Side-chain substitutions in a minibinder directed at catechol-2,3-dioxygenase

The target was catechol-2,3-dioxygenase from Inhella, or possibly one domain of it. Its site comprised an alanine-rich helical face, a second helical stretch, and neighbouring strand and loop residues.

Target sequence: MTALPRFQAIDHLHVHVQNRAAATAWYAQALGLQIVQELAHWAEAPGGPLTLSDPAGVLHLALFERPGAGRLSTVALRVDAAGFSAWRRHLGALLGRMPKLSDHGESLSFYFNDPDGNSFEITCFEPAARAELD

Starting binder, 63 residues: HKRRSYTMSVRLRTYKVGDYTVYEIEQTATELETGKSYTKYTYVIEDKDGNVVGIKTKERRNN

Predicted starting complex, target first:
Amino acid sequence: MTALPRFQAIDHLHVHVQNRAAATAWYAQALGLQIVQELAHWAEAPGGPLTLSDPAGVLHLALFERPGAGRLSTVALRVDAAGFSAWRRHLGALLGRMPKLSDHGESLSFYFNDPDGNSFEITCFEPAARAELD
Amino acid sequence: HKRRSYTMSVRLRTYKVGDYTVYEIEQTATELETGKSYTKYTYVIEDKDGNVVGIKTKERRNN
Repeated sequence: MTALPRFQAIDHLHVHVQNRAAATAWYAQALGLQIVQELAHWAEAPGGPLTLSDPAGVLHLALFERPGAGRLSTVALRVDAAGFSAWRRHLGALLGRMPKLSDHGESLSFYFNDPDGNSFEITCFEPAARAELD
Repeated sequence: HKRRSYTMSVRLRTYKVGDYTVYEIEQTATELETGKSYTKYTYVIEDKDGNVVGIKTKERRNN
């Protein structure tokens, strides 16, 4: 029996927004994302995406202007314990409310939405993150 | 080695140039390896029908 080929990575996520420029600004502030310059010309094609990435190239969002279309089912982003604490404070300040903690036993999480209702989770499997429960 | 930076601030401005709408995204960031601050401007240009017809960027060092 021949083994199936391997995937290399999750390449990108489709994100439906009302306005790509406004969403770009929001994701830059909230998640530190930037337009992927070498793909920017895709946005000039009809129906083409505006692609964003974090500086390390871990997360890629393809923004499509599709008002009223389906939102992301929650996407979970794994961070280390120091990152968990720092992301929670940063997003709490941005959103005007400290995100509630969800204790899943093996991991600790919190959730947030973008302005268009696309759902995200920040999750951490390191026990040190549990300091946030104090 | 990709440039690692963190965003200090973001501002969105919207204005008209003739029949075009320009979305200006101003992002001030600090490059982690050098501590150097810079500002990146991204312009998303839409025609009167809402089609993106251009995306332009420029960057300047602040220090």

The binder lay across the site with four strands. Its Val10, Leu12, Tyr23, Ile25 and Val44 covered the target helix running from Arg20 to Gln29, while its Val52, Ile55 and Thr57 met target Ala43, Ala40 and Gln37, respectively. All structures and binding changes described here were computed rather than measured. Each mutant was made from, and compared with, the working design, meaning the best binder up to that point. Its substitutions were kept only if predicted binding improved.

(1) The predicted change in binding for Tyr23Trp + Tyr38His + Gly54Ala was a large decrease. Binder Tyr23 had hydrogen-bonded to target Asn19 and rested against Ala21, whereas the other two positions only grazed the target. The mutant could not be placed reliably. Tryptophan is bulkier and lacks the hydroxyl, making it a plausible but unproven cause.

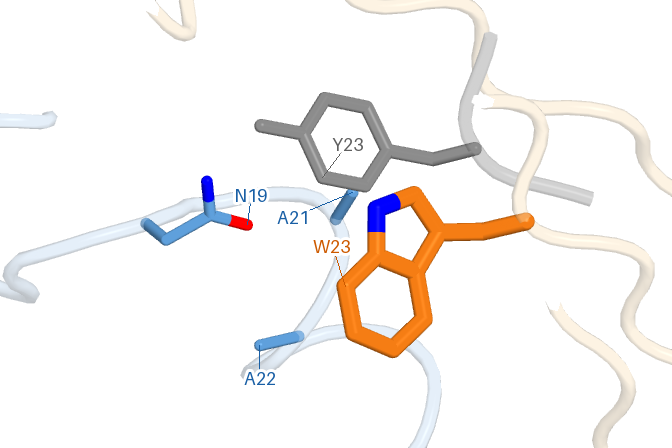
Tyr23Trp beside target Asn19, Ala21 and Ala22, with the old side chain gray, the new one orange and target residues blue. The close-ups each come from a single predicted structure, whose polar contacts are dashed; the discussion ignores those that don't recur across predictions.

(2) When the binder underwent Val10Tyr + Glu46Tyr + Gly54Lys, its complex was predicted to form less readily. Binder Val10 had nestled against target Ala25, Ala28 and Gln29, and Glu46 had lain near target Glu65. No dependable arrangement emerged. An aromatic ring may have been too large for the valine's place, although three simultaneous changes left this open.

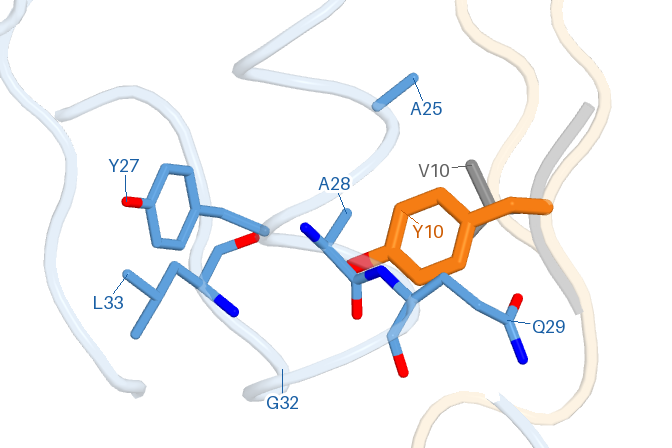
Val10Tyr laid onto the earlier design's pose, near target Ala25, Ala28 and Gln29.

(3) Following Ser9Asp + Val52Ile, the target was predicted to be bound better than by the working design, and both substitutions were kept. Binder position 9 still only brushed target Gln29. In the binder's loop, the longer Ile52 retained target Ala43 and also reached Arg20, while binder Glu46 gained a hydrogen bond to target Asn19. Fuller packing may have helped, though neither substitution was isolated.

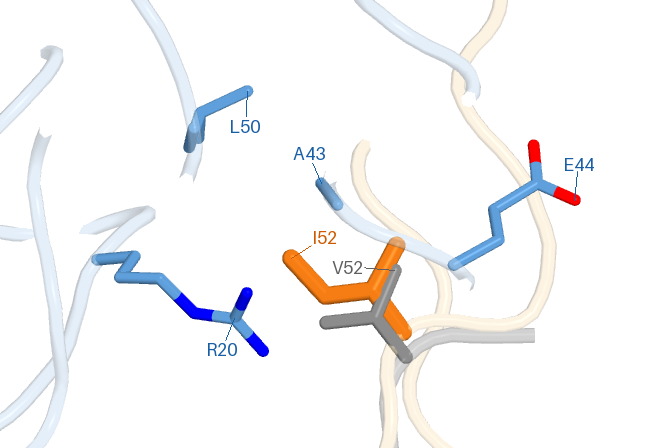
Val52Ile among target Arg20, Ala43, Glu44 and Leu50.

(4) Bearing Ile25Val + Ile52Trp, the binder was predicted to bind much less strongly. Binder Ile25 had covered target Thr24 and Ala25, and Ile52 had touched target Arg20 and Ala43. The mutant's position was uncertain; either thinner packing on the helix or crowding at the loop could have been responsible.

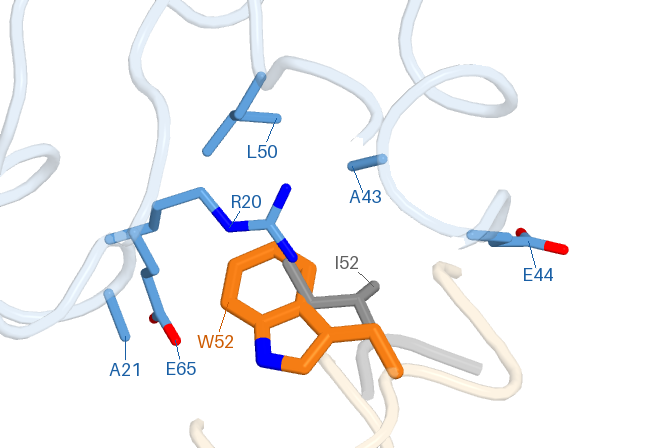
Ile52Trp near target Arg20, Ala43, Glu44 and Leu50.

(5) Introducing Ile55Val gave a predicted decline in binding. The valine, on the fourth strand, kept target Ala40 and added contact with Ile35 and a backbone hydrogen bond to Gln37. However, binder Leu12 and Tyr23 lost their packing on target Ala22 and Asn19. The shorter side chain may have drawn one edge of the sheet inward at the other's expense.

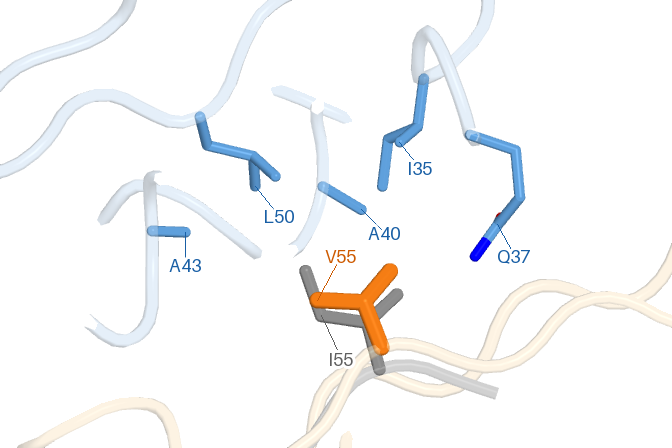
Ile55Val near target Ile35, Gln37 and Ala40.

(6) The predicted change in binding for Lys40Gly + Val44Ile + Lys48Glu was an increase, and all three were carried forward. Binder position 40 gave up its hydrogen bond to target Gln34, position 48 remained without lasting contact, and Ile44 sat on target Ala21 as valine had. Isoleucine might fill that space better, but the contacts did not explain the gain.

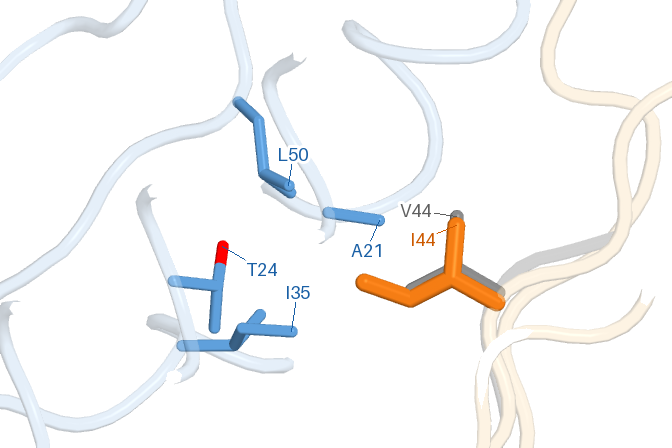
Val44Ile beside target Ala21, Thr24, Ile35 and Leu50.

(7) With Met8Gln + Leu12Met + Ile52Lys, the complex was predicted to form far less readily. Binder Met8 had scarcely met target Ala28, but Leu12 had covered target Ala22 and Ala25. No trustworthy placement was found. Lysine brought a positive charge to a position that had adjoined target Arg20, one possible cause among the three changes.

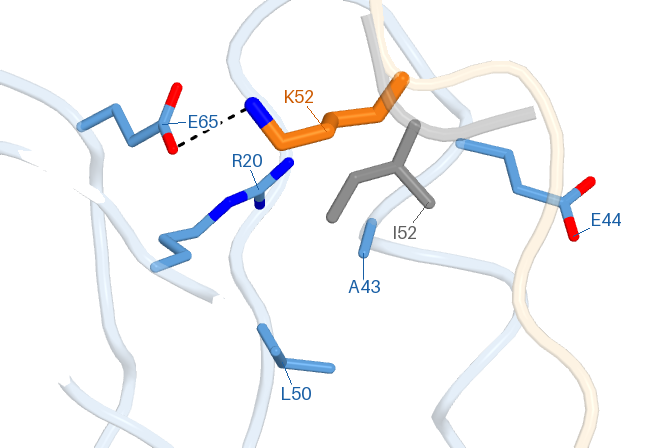
Ile52Lys near target Arg20, Ala43 and Glu44.

(8) Following Ile44Val + Glu48Lys + Ile52Val, the target was predicted to be bound much worse than by the working design, with no reliable binding geometry. These reversions shortened the side chains facing target Ala21 and Ala43 and reversed a loop charge. The restored residues evidently mattered as a group, since the retained Asp9 and Gly40 did not preserve the predicted gains.

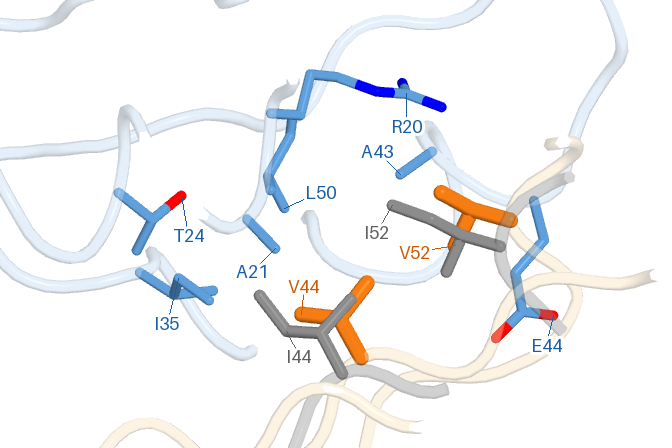
Ile52Val and Ile44Val near target Arg20, Ala21, Thr24 and Ala43.

(9) Bearing Val10Ile, the binder was predicted to bind less strongly. Isoleucine touched the same target residues as valine, Ala25, Ala28 and Gln29, so the contacts offered no explanation. A close fit with little room for another carbon would be consistent with both this mutant and the one carrying tyrosine here.

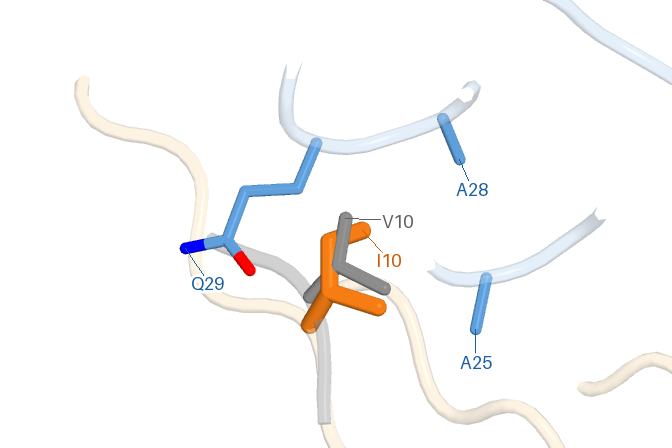
Val10Ile against target Ala25, Ala28 and Gln29.

(10) Introducing Ile25Val + Glu46Ser gave a steep predicted decline in binding and left the complex poorly defined. Both substitutions shortened contacting side chains: binder Ile25 had lain on target Thr24 and Ala25, and Glu46 had hydrogen-bonded to target Asn19. Removing the negative charge near target Glu65 was not enough to offset whatever was lost.

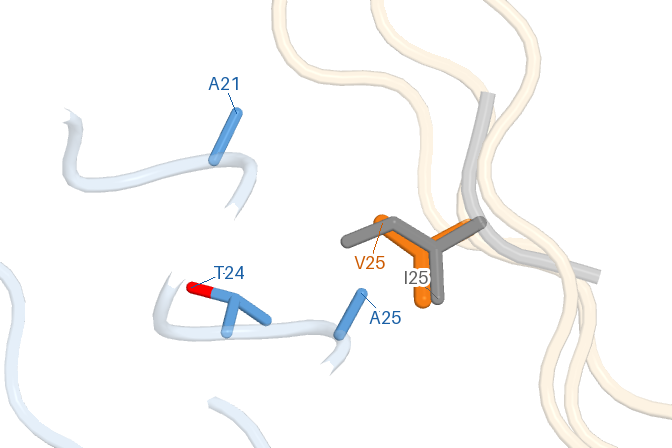
Ile25Val over target Ala21, Thr24 and Ala25.

(11) The predicted change in binding for Leu12Gln + Tyr23Leu + Glu46Val was a large decrease. The mutant had no credible placement. It put a polar amide where leucine had covered target Ala22 and Ala25, and removed both side chains that had hydrogen-bonded to target Asn19. Either change could have undermined this end of the interface.

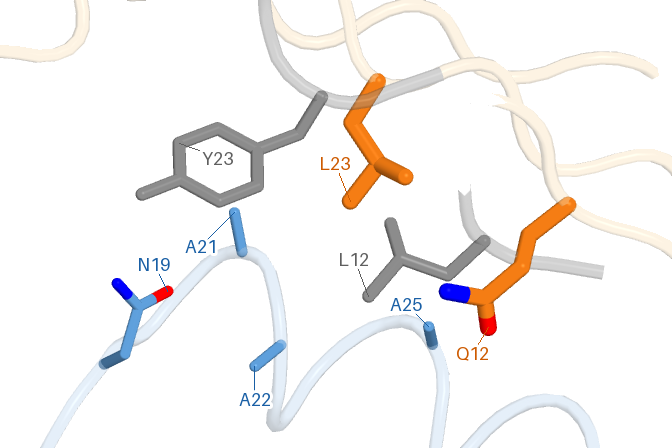
Tyr23Leu and Leu12Gln near target Asn19, Ala21, Ala22 and Ala25.

(12) When the binder underwent Ile55Ala, its complex was predicted to form less readily. Alanine lost the packing on target Ala40 and made a backbone hydrogen bond to Gln37. New contacts appeared elsewhere, but binder Val10 and Leu12 left target Ala25 and Ala22, and Tyr23 lost its hydrogen bond. As with valine, shortening this side chain seemed to unsettle distant contacts.

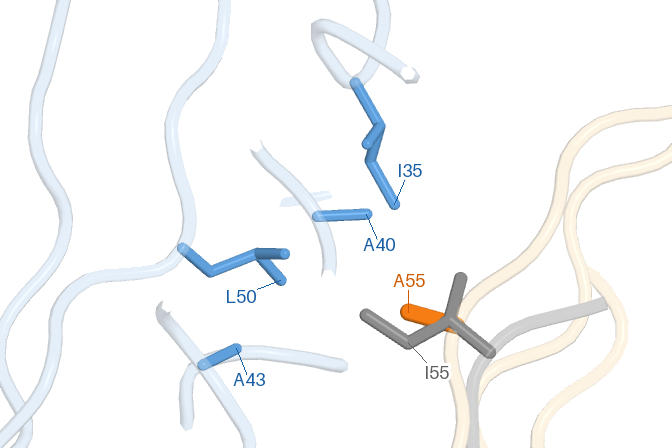
Ile55Ala near target Ile35, Ala40 and Ala43.

(13) Following Ile44Leu + Thr57Ser, the target was predicted to be bound much worse than by the working design. Leucine left target Ala21 and only grazed Leu50, while serine lost threonine's hydrogen bond to target Gln37. Binder Leu12 and Glu46 also lost contacts. Both substitutions removed β-branching, which favors strands and may have held these side chains in place.

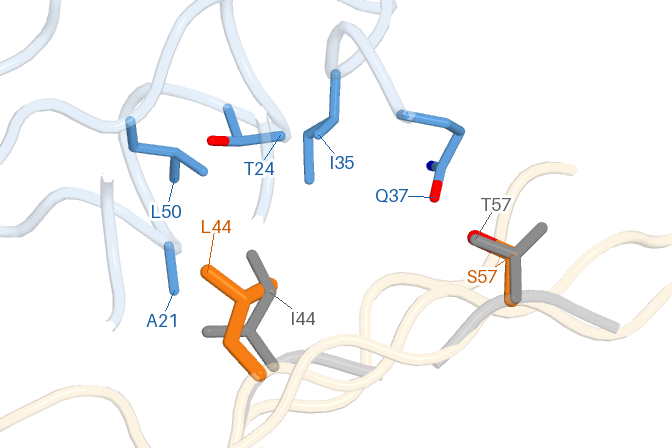
Ile44Leu and Thr57Ser near target Ala21, Gln37 and Leu50.

(14) Bearing Tyr23Val + Ile52Trp + Val53Asn, the binder was predicted to bind much less strongly and could not be positioned with confidence. Valine cannot supply tyrosine's hydrogen bond to target Asn19, and tryptophan again added bulk beside target Ala43. Binder Val53 had only skimmed target Glu44. The individual effects could not be separated.

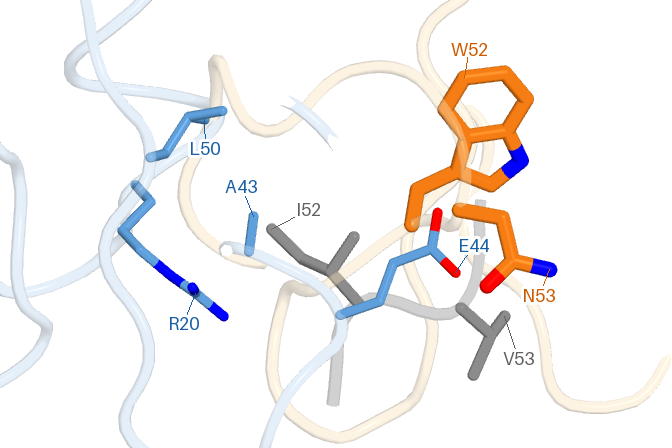
Ile52Trp and Val53Asn laid onto the earlier design's pose, near target Arg20, Ala43 and Glu44.

(15) Introducing Ile52Ala gave a large predicted decline in binding. Alanine still touched target Ala43 but fell short of Arg20. Binder Ile25 gained target Ala21, yet Leu12 lost target Ala25 and Glu46 lost its hydrogen bond to target Asn19. This single substitution suggested that isoleucine's bulk in the loop helped seat the whole sheet.

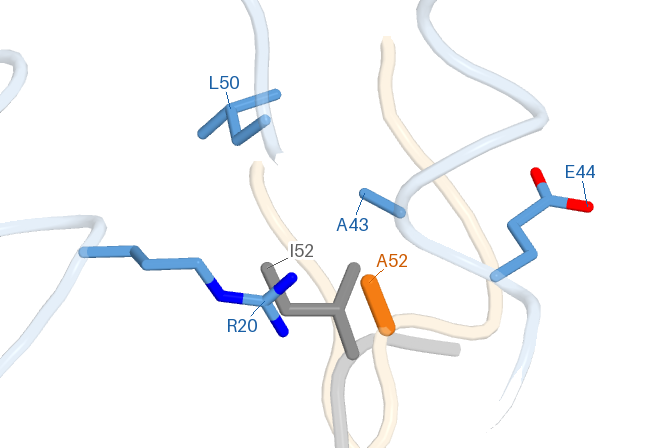
Ile52Ala near target Arg20, Ala43 and Glu44.

(16) The predicted change in binding for Glu46Lys was an increase, and the mutant became the working design. Lysine, on the third strand, kept the hydrogen bond to target Asn19 and replaced a like-charge pairing with a salt bridge to target Glu65, the likely source of the gain. Binder Met8 also gained a backbone hydrogen bond to target Gln29. Binder Ile52 lost target Arg20, so that contact appeared dispensable.

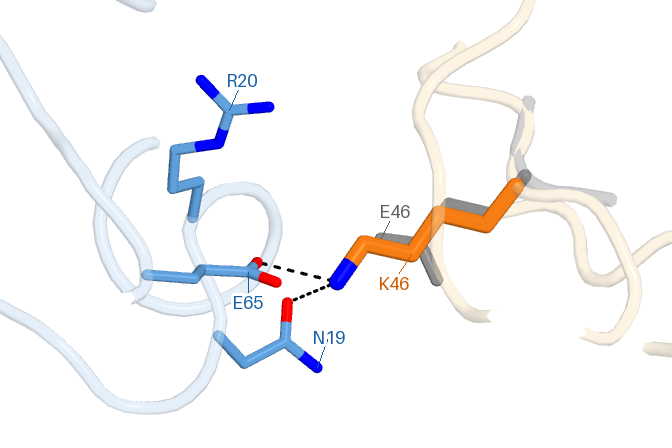
Glu46Lys beside target Asn19, Arg20 and Glu65.

(17) With Thr28Ile + Glu33Asp + Lys46Glu, the complex was predicted to form less readily. Binder positions 28 and 33 had no persistent target contact before or after. Glu46 kept the bond to target Asn19 but again faced the like charge of Glu65. Although binder Ile52 regained target Arg20, losing the salt bridge probably counted for more.

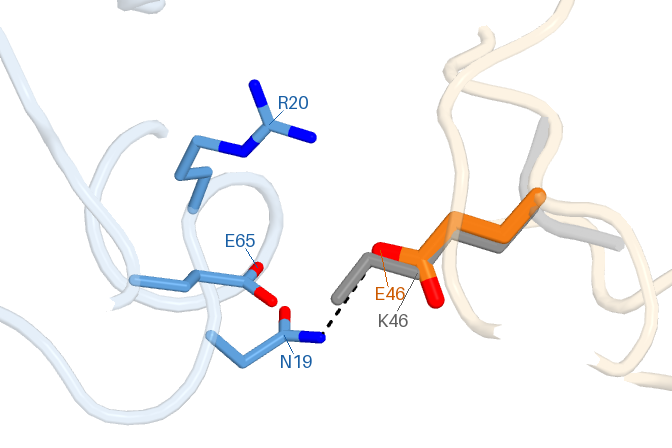
Lys46Glu beside target Asn19, Arg20 and Glu65.

(18) Following Tyr23Ile + Thr42Ser + Lys46Arg, the target was predicted to be bound much worse than by the working design. Ile23 retained only target Ala21, and position 42 remained marginal. Arg46 preserved the salt bridge to target Glu65 but approached the positive Arg20. Neither Ile23 nor Arg46 hydrogen-bonded to target Asn19, suggesting that the salt bridge alone was insufficient.

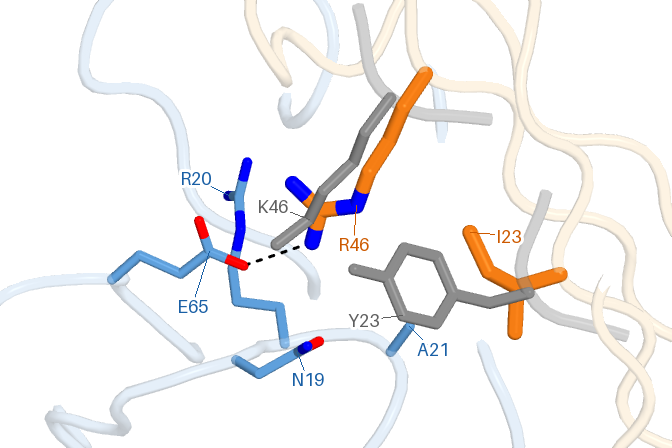
Lys46Arg and Tyr23Ile near target Asn19, Arg20, Ala21 and Glu65.

(19) Bearing Ile52Lys, the binder was predicted to bind much less strongly. Where isoleucine had simply rested on target Ala43, lysine touched Ala43 and Glu44 and hydrogen-bonded to their backbone, but placed its charge near Arg20. The binder shifted, losing both backbone hydrogen bonds to target Gln29 and the packing of Leu12 on target Ala22. The new contacts apparently could not compensate.

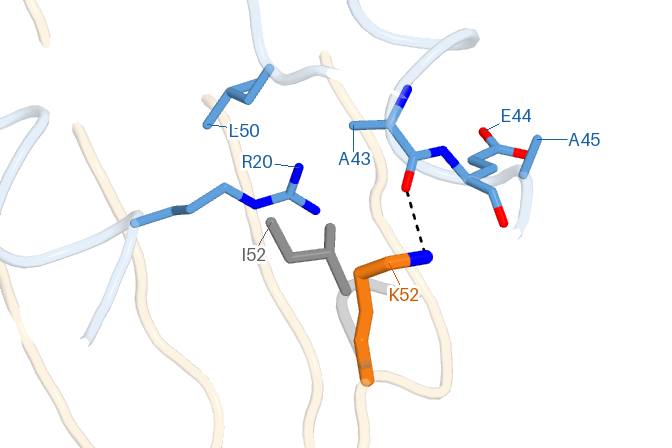
Ile52Lys near target Arg20, Ala43, Glu44 and Ala45.

The best design overall was mutant 16, carrying Ser9Asp + Lys40Gly + Val44Ile + Glu46Lys + Lys48Glu + Val52Ile. It was predicted to bind far better than the starting binder, through a confidently modelled interface.

Final sequence: HKRRSYTMDVRLRTYKVGDYTVYEIEQTATELETGKSYTGYTYIIKDEDGNIVGIKTKERRNN

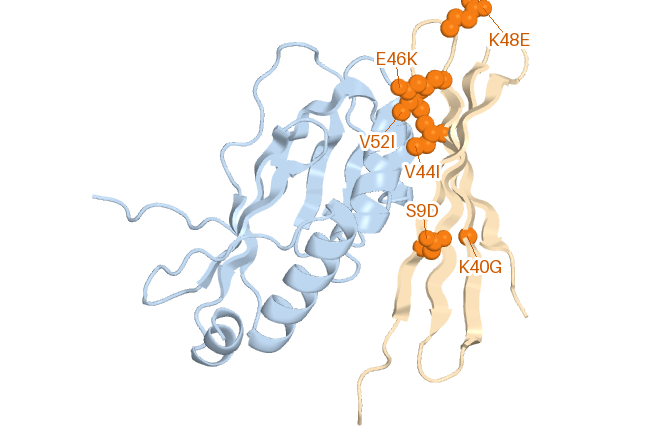
The whole final complex, with the target pale blue, the binder pale orange and the side chains that differ from the start as orange spheres.

The predictions favored closely fitted aliphatic side chains over the target's exposed alanines: binder Val10, Leu12, Ile25 and Ile44 along the helix from Ala21 to Ala28, Ile52 on Ala43, and Ile55 on Ala40. Around this patch they favored polar partners, with binder Tyr23 and Lys46 bonding to target Asn19 and Lys46 pairing with Glu65. Binder Gln27 and Thr57 hydrogen-bonded to target Gln34 and Gln37, and the backbone at positions 8 and 10 to target Gln29.

Single substitutions argued against enlarging Val10, shortening Ile52 or Ile55, placing lysine at position 52 near target Arg20, and leaving glutamate at position 46 opposite target Glu65. Replacing Leu12, Tyr23, Ile25 or Thr57 was also disfavored, as were leucine at 44, arginine at 46 and tryptophan at 52, although that evidence came only from combined substitutions.